The starting design was a nanobody modelled against a metallopeptidase family protein from the PVC group of bacteria. It sat with its CDR2 loop against a target helix and the neighbouring strand, and with CDR1 alongside.

Target: MAIDWYNLADQEVAAVYAALPSDLRACLASLAVTLESRPTSDEQLEEGDDEDLLGLFVGASFAEVADEAEPLPSAIRLFVENLRDEAEDDPARFRQEVRDTLLHELGHYLGLDEDGLTERGL

Starting nanobody: QLQLVESGGGLVQAGGSMRLSCAASGTILGLEVGWHRQAPGKQRELVAKIGVALTVYDDSVKGRFTISRDNTKNTVYLQMNSLKVEDTAVYYCAAKDGGADYWDYWGQGTQVTVSS

This is the structural model for those sequences.
């Protein structure tokens, strides 16, 4: 069977959401997640040239959404083909890369570092 | 127990548009939500589904139907454009935990009738 990488990524995003404590999960109601093939050339240049861009948080942080009358729309964009390349097309590594990338970008949205996420069961 | 309530169905002329809504009694974060339909004498079929980020459509509706979700309102929508007589069916909203094999939660359905 050919692997449906987009469905696999979506399922891993859902698993991360299901594992969140309910108070953190509620914070994500205004946050969009999109699955995209690759960043544009301009997006890759803006994020630097160190490695392929795996994900990107754009828009208002959770605190900005909560405190402002008209916050910027918040989104996490995951780049499925770059995640596949990073995982060398191994499904288990791909799921791990999706999870790690999503949690990193959630940290930006929530204002938490890796320790803060771990303390909340992530 | 999550409850799902469909609305927006009715009678529409072929070529017309209609928007269905599926309101959930609780959070839909982390759930897959799908619109299914059952025409008279046919089996129920998945029309469109939306996961956290991914949308999937049956080939018969691609380019005409759009599924979307509003997590702040716990609601999923199906925008149906360029409706055809063969789109006539009862439309059901269903939900499942992400990655589950089958749909655990079902609405009671809303009738869509497309007249020529």

Residues are numbered sequentially along each chain, without an antibody numbering scheme. In CDR2, Val52, Ala53 and Leu54 each made a backbone hydrogen bond to target Asp10 and packed against the surrounding surface. In CDR1, Leu29 lay on target Tyr17, Arg25 and Ala29.

Each variant made replacements in the best nanobody so far, called the incumbent. All structures and outcomes here were computed, and confirming them would take experiments.

## Variant 1: position 52

Val52, which packed against target Val13, Ala14, Tyr17 and Val33, was changed to Phe. The modelled interface deteriorated. No reliable pose emerged, but an aromatic ring may have been too bulky for this hydrophobic patch.

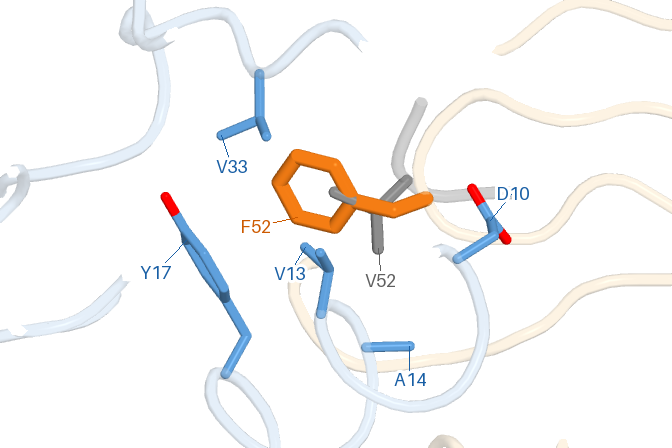
Val52 to Phe, with the old side chain gray, the new one orange, and target residues including Val13, Tyr17 and Val33 blue. Only one of the repeated predictions is pictured each time, with dashes for its possible hydrogen bonds; a bond that most other predictions lack is treated as absent in the text.

## Variant 2: positions 52 and 54

Val52 to Trp, on the same patch, was paired with Leu54 to Lys, where leucine had touched target Tyr6, Asn7 and Asp10. The pair made the modelled interface deteriorate, leaving the binder's placement uncertain. Either the added bulk or the new charge could have been responsible.

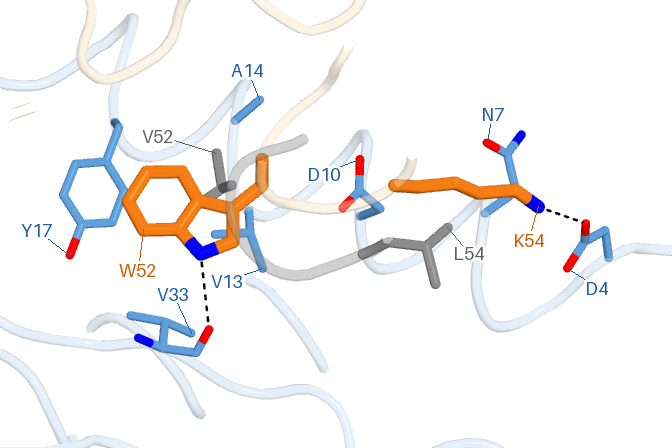
Val52 to Trp and Leu54 to Lys, with target Asn7, Asp10, Val13 and Tyr17.

## Variant 3: position 54

Leu54 to Phe altered only the residue lying against target Tyr6, Asn7 and Asp10. The modelled interface deteriorated. Without a dependable pose the cause was unclear, though hydrophobicity alone seemed insufficient here.

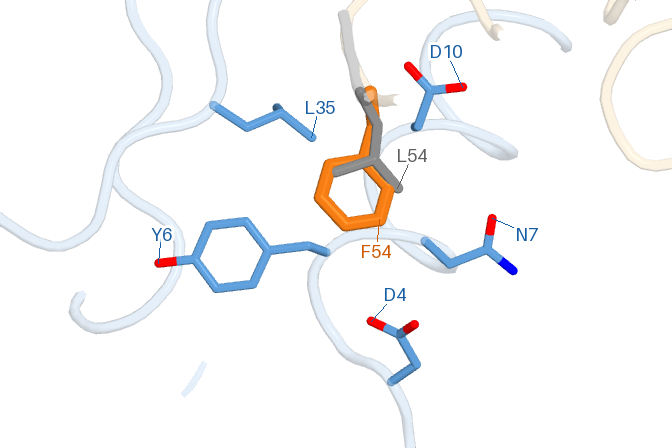
Leu54 to Phe, with target Tyr6, Asn7, Asp10 and Leu35.

## Variant 4: positions 52 and 98

Val52 to Lys, on the hydrophobic patch, came with Gly98 to Val in CDR3, where glycine had grazed target Ala14. The modelled interface deteriorated sharply, and no pose could be trusted. Burying a charge among nonpolar groups is costly, which made lysine a plausible but unproven cause.

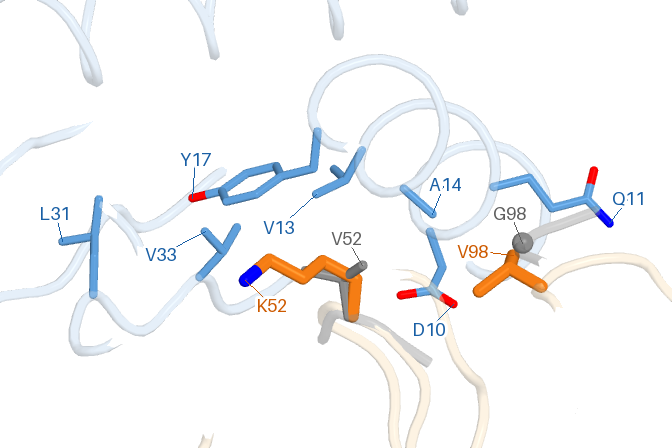
Val52 to Lys and Gly98 to Val, with target Gln11, Val13, Ala14 and Tyr17.

## Variant 5: position 29

Leu29, resting on target Tyr17, Arg25 and Ala29, was changed to Glu. Deterioration of the modelled interface followed. Glutamate kept the latter two contacts but lost the tyrosine, suggesting that nonpolar packing mattered more than an opposite charge near the arginine.

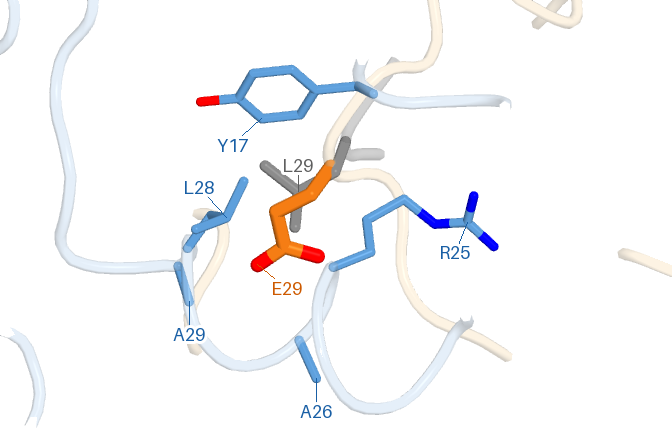
Leu29 to Glu, with target Tyr17, Arg25 and Ala29.

## Variant 6: positions 98 and 99

Gly98 to Val and Gly99 to Ser replaced residues that only brushed target Ala14 and Gln11, respectively. The modelled interface improved, and this variant became the incumbent.

Val98 packed against target Asp10, Gln11 and Ala14, while Ser99 still made only glancing contact. Elsewhere, binder Leu54 reached target Leu35, and binder Glu32 came near the similarly charged target Asp10. Valine probably filled space that glycine had left empty, although the two replacements were not tested separately.

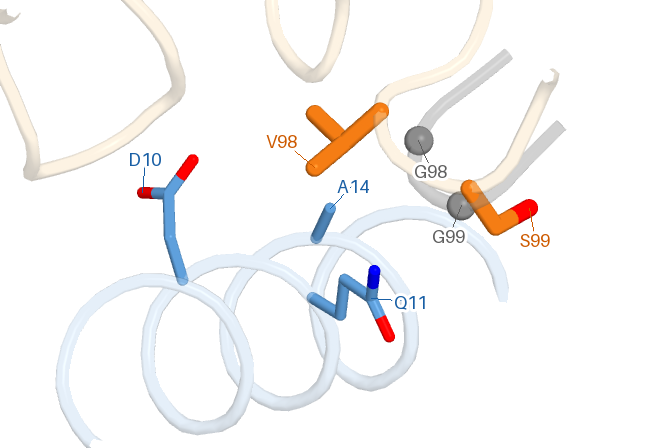
Gly98 to Val and Gly99 to Ser, with target Asp10, Gln11 and Ala14.

## Variant 7: positions 53 and 54

Ala53 to Thr was combined with Leu54 to Met. Alanine had lain along target Val33, Thr34 and Leu35, and leucine against target Tyr6, Asp10 and Leu35. The modelled interface deteriorated severely, with no convincing placement. Branched threonine may have crowded the strand, but methionine could also have contributed.

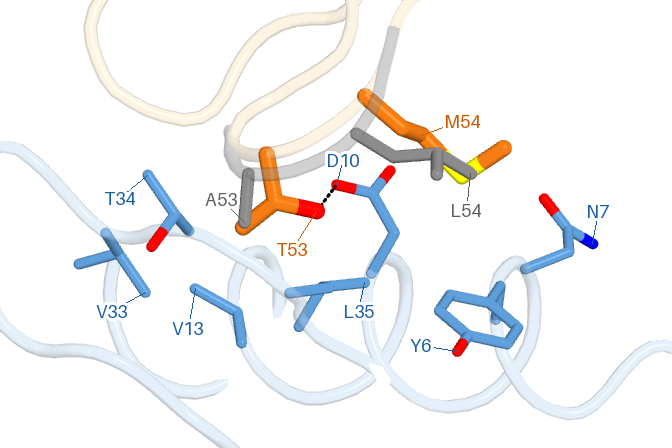
Ala53 to Thr and Leu54 to Met, with target Tyr6, Asp10, Val33 and Leu35.

## Variant 8: position 49

Lys49 to Arg changed a CDR2 residue that had no consistent target contact. This improved the modelled interface and was carried forward. Arg49 formed a hydrogen bond to target Asn7, probably because arginine reaches farther and offers more donor geometries while keeping the positive charge.

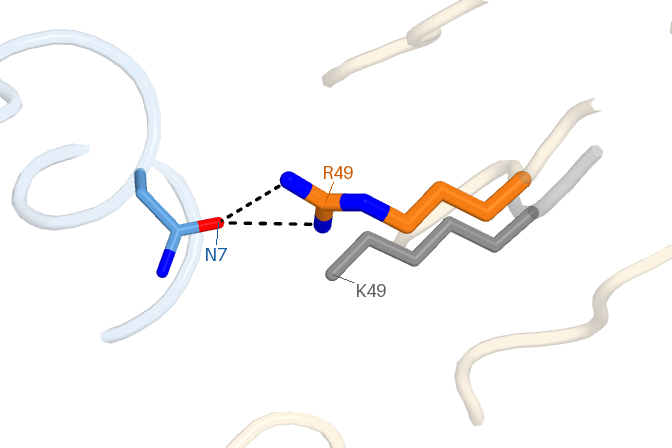
Lys49 to Arg, with target Asn7.

## Variant 9: positions 49 and 98

Arg49 to Gln and Val98 to Leu altered the partner of target Asn7 and the residue covering target Asp10, Gln11 and Ala14. A large deterioration of the modelled interface resulted.

Gln49 made no lasting contact, and Leu98 lost target Asp10. Binder Ala53 also lost its packing against target Thr34 and a backbone hydrogen bond that the incumbent made to target Leu35. Shorter, neutral glutamine may have loosened CDR2, though this pair alone could not assign the blame.

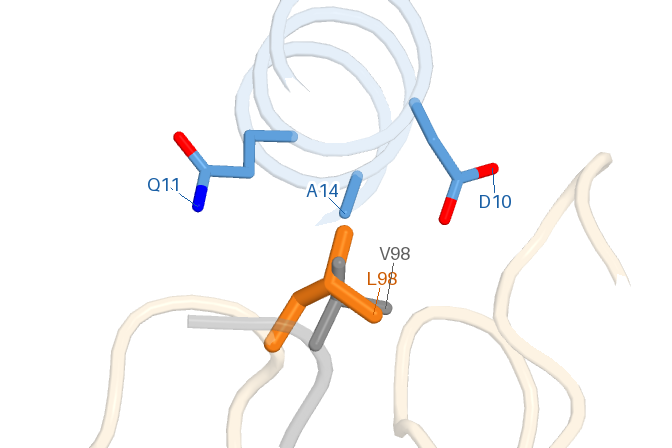
Val98 to Leu, with target Asp10, Gln11 and Ala14.

## Variant 10: positions 98 and 102

Val98 to Ala, against the target helix, accompanied Tyr102 to Glu, at a position with no regular target contact. The modelled interface deteriorated. Ala98 only skimmed target Gln11 and Ala14, Glu102 found no steady partner, and binder Ala53 lost its backbone bond to target Leu35. Reduced packing was a likely cause, though an indirect effect of glutamate remained possible.

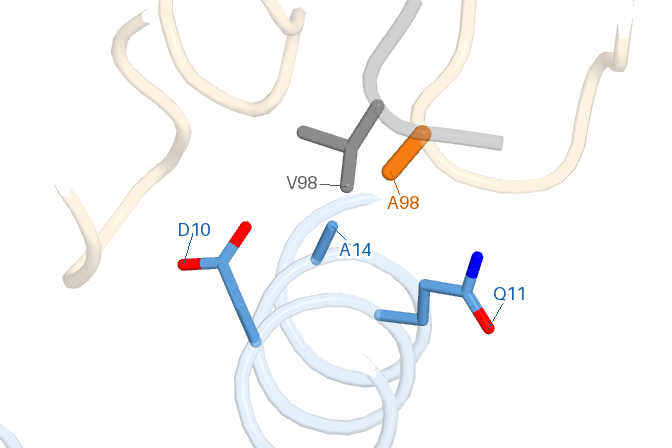
Val98 to Ala, with target Asp10, Gln11 and Ala14.

## Variant 11: position 30

Gly30 in CDR1, which scarcely met target Ala14, was changed to Ile. The modelled interface improved, giving a new incumbent. Ile30 packed against target Tyr17 and Ala18, and binder Ala53 gained target Val13. The added side chain probably extended hydrophobic coverage along the helix.

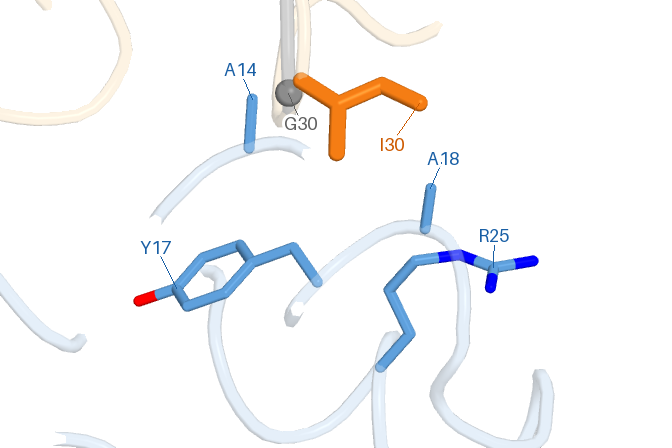
Gly30 to Ile, with target Ala14, Tyr17, Ala18 and Arg25.

## Variant 12: position 53

Ala53 to Gln replaced a residue nestled against target Val13, Val33, Thr34 and Leu35. The modelled interface deteriorated greatly. Glutamine kept the backbone bond to target Asp10 but lost target Val13 and Leu35, including the bond to the strand. Binder Arg49 and Val52 lost target Asn7 and Tyr17, respectively, as though the longer side chain had displaced the loop.

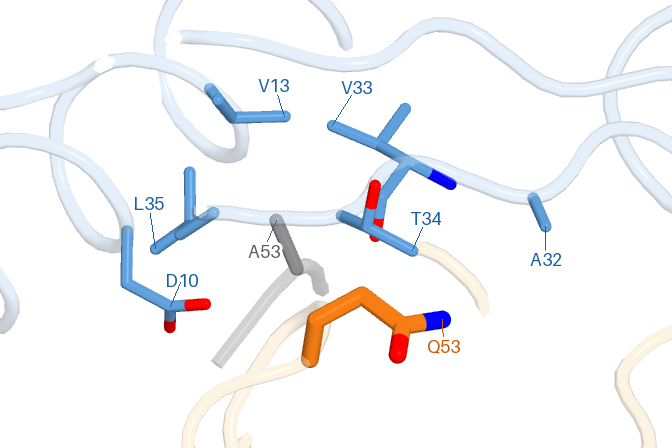
Ala53 to Gln, with target Asp10, Val13, Val33 and Leu35.

## Variant 13: position 103

Trp103 to Phe changed a CDR3 residue without a stable target contact. The modelled interface was essentially unchanged, and the incumbent stayed. Phenylalanine did not engage the target either, which probably explained the indifference.

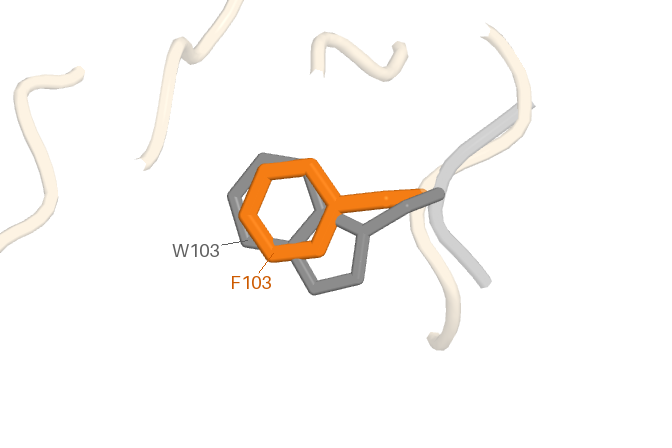
Trp103 to Phe, with no target residue near enough to draw.

## Variant 14: position 98

Val98, lying on target Asp10, Gln11 and Ala14, was changed to Leu on its own. The modelled interface held level, so valine remained. Leucine covered the same residues, suggesting that either aliphatic side chain suited the site. This pointed to Arg49 to Gln as the main problem in variant 9, although that variant lacked Ile30.

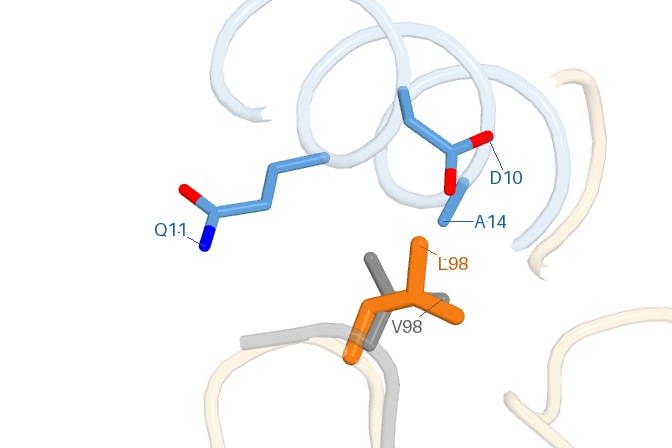
Val98 to Leu, with target Asp10, Gln11 and Ala14.

## Variant 15: position 52

Val52 to Asn replaced the side chain touching target Val13, Ala14 and Tyr17. The modelled interface deteriorated markedly. Asparagine lost the tyrosine, while binder Arg49 lost target Asn7 and binder Ala53 lost target Val13. Since asparagine is close to valine in size, the site appeared to need nonpolar character as well as compactness.

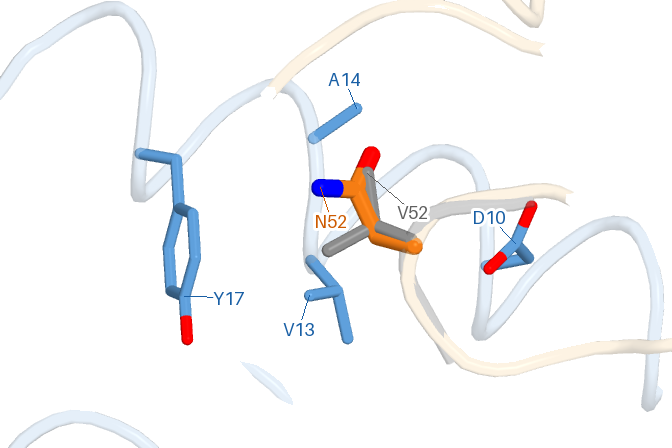
Val52 to Asn, with target Asp10, Val13, Ala14 and Tyr17.

## Variant 16: position 29

Leu29, by now touching target Tyr17 and Arg25, was changed to Phe. With this replacement the modelled interface deteriorated. The ring added target Leu28 and Ala29, while binder framework residue Thr72 lost target Ala29. These contacts did not clearly explain the result, and touching more residues was no guarantee of a better fit.

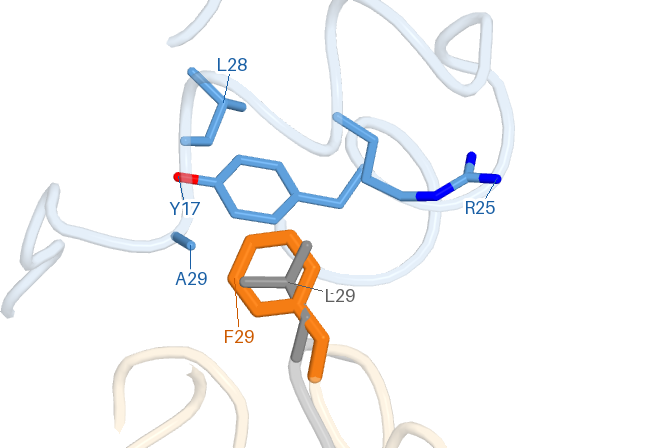
Leu29 to Phe, with target Tyr17, Arg25, Leu28 and Ala29.

## Variant 17: position 29

Leu29 to Ile changed the branching of the side chain on target Tyr17 and Arg25. The modelled interface stayed about the same, and leucine was retained. Isoleucine kept both contacts and added target Leu28, consistent with a site that accepted aliphatic residues of this size.

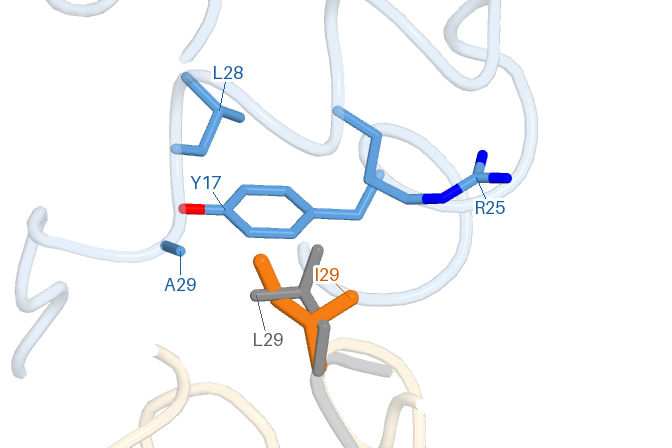
Leu29 to Ile, with target Tyr17, Arg25, Leu28 and Ala29.

## Variant 18: position 53

Ala53, set between target Val13 and the strand, was changed to Val. The deterioration of the modelled interface was large. Valine still touched target Val13, Val33 and Leu35, but lost target Thr34 and the backbone bond to the strand. Its two extra methyl groups may have held the backbones apart.

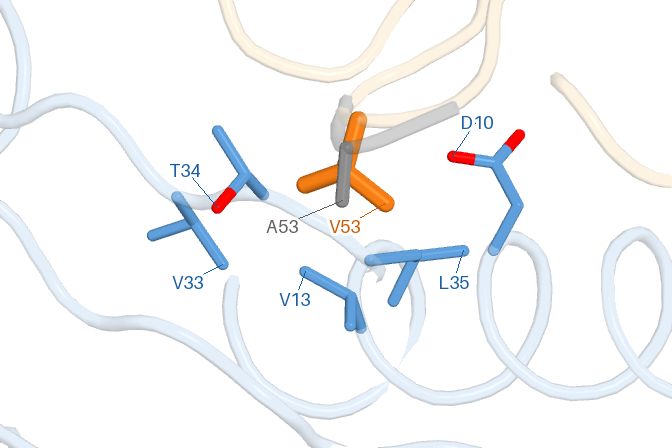
Ala53 to Val, with target Val13, Val33, Thr34 and Leu35.

## Variant 19: position 53

Ala53 to Leu replaced the same methyl side chain beside target Val13 and the strand. The modelled interface deteriorated steeply. No credible pose was obtained, but crowding would fit the behaviour of every larger residue tried here.

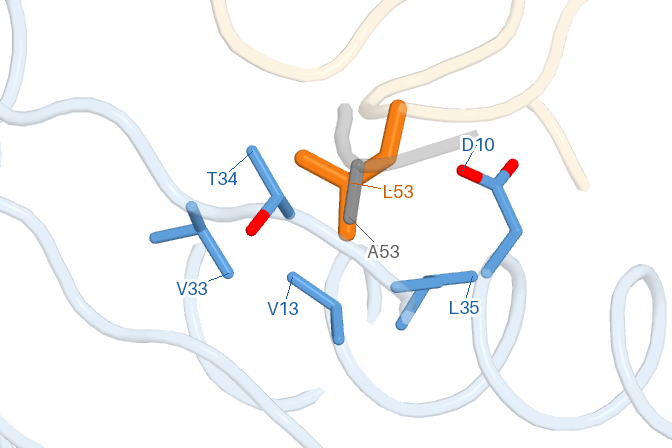
Ala53 to Leu, with target Val13, Val33, Thr34 and Leu35.

## The final design and the target's preferences

Variant 11 was the best overall, with a confidently modelled interface that was greatly improved over the start. It carried Gly30 to Ile, Lys49 to Arg, Gly98 to Val and Gly99 to Ser.

Final nanobody: QLQLVESGGGLVQAGGSMRLSCAASGTILILEVGWHRQAPGKQRELVARIGVALTVYDDSVKGRFTISRDNTKNTVYLQMNSLKVEDTAVYYCAAKDVSADYWDYWGQGTQVTVSS

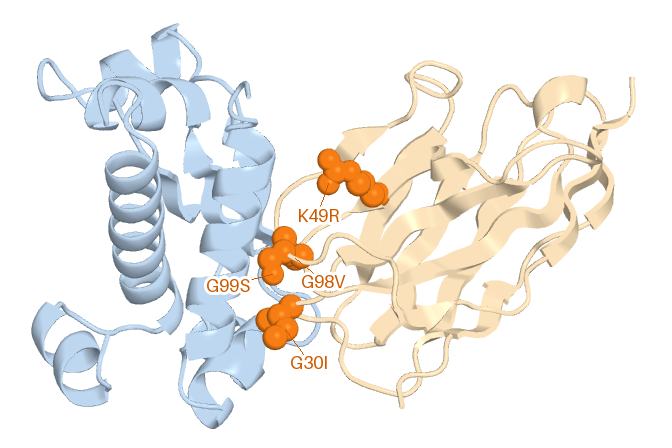
The final complex, with the target pale blue, the binder pale orange and side chains that differ from the start as orange spheres.

The predictions favored a CDR2 core of Val52, Ala53 and Leu54, whose backbone bonded to target Asp10 and, through Ala53, to target Leu35. Position 52 suited a compact nonpolar side chain, and position 53 tolerated none of the larger residues tried. Leucine was preferred at 54, although only phenylalanine was tested there alone.

Around that core, they favored arginine at binder position 49 to reach target Asn7, and aliphatic side chains against the helices: Leu or Ile at 29, Ile at 30, and Val or Leu at 98. Binder Ser99 touched target Gln11 in the final model, but its own contribution was unknown. The predictions argued against glutamate or phenylalanine at 29 and aromatic bulk at 52 or 54, and most strongly against a polar residue at 52 or anything larger than alanine at 53.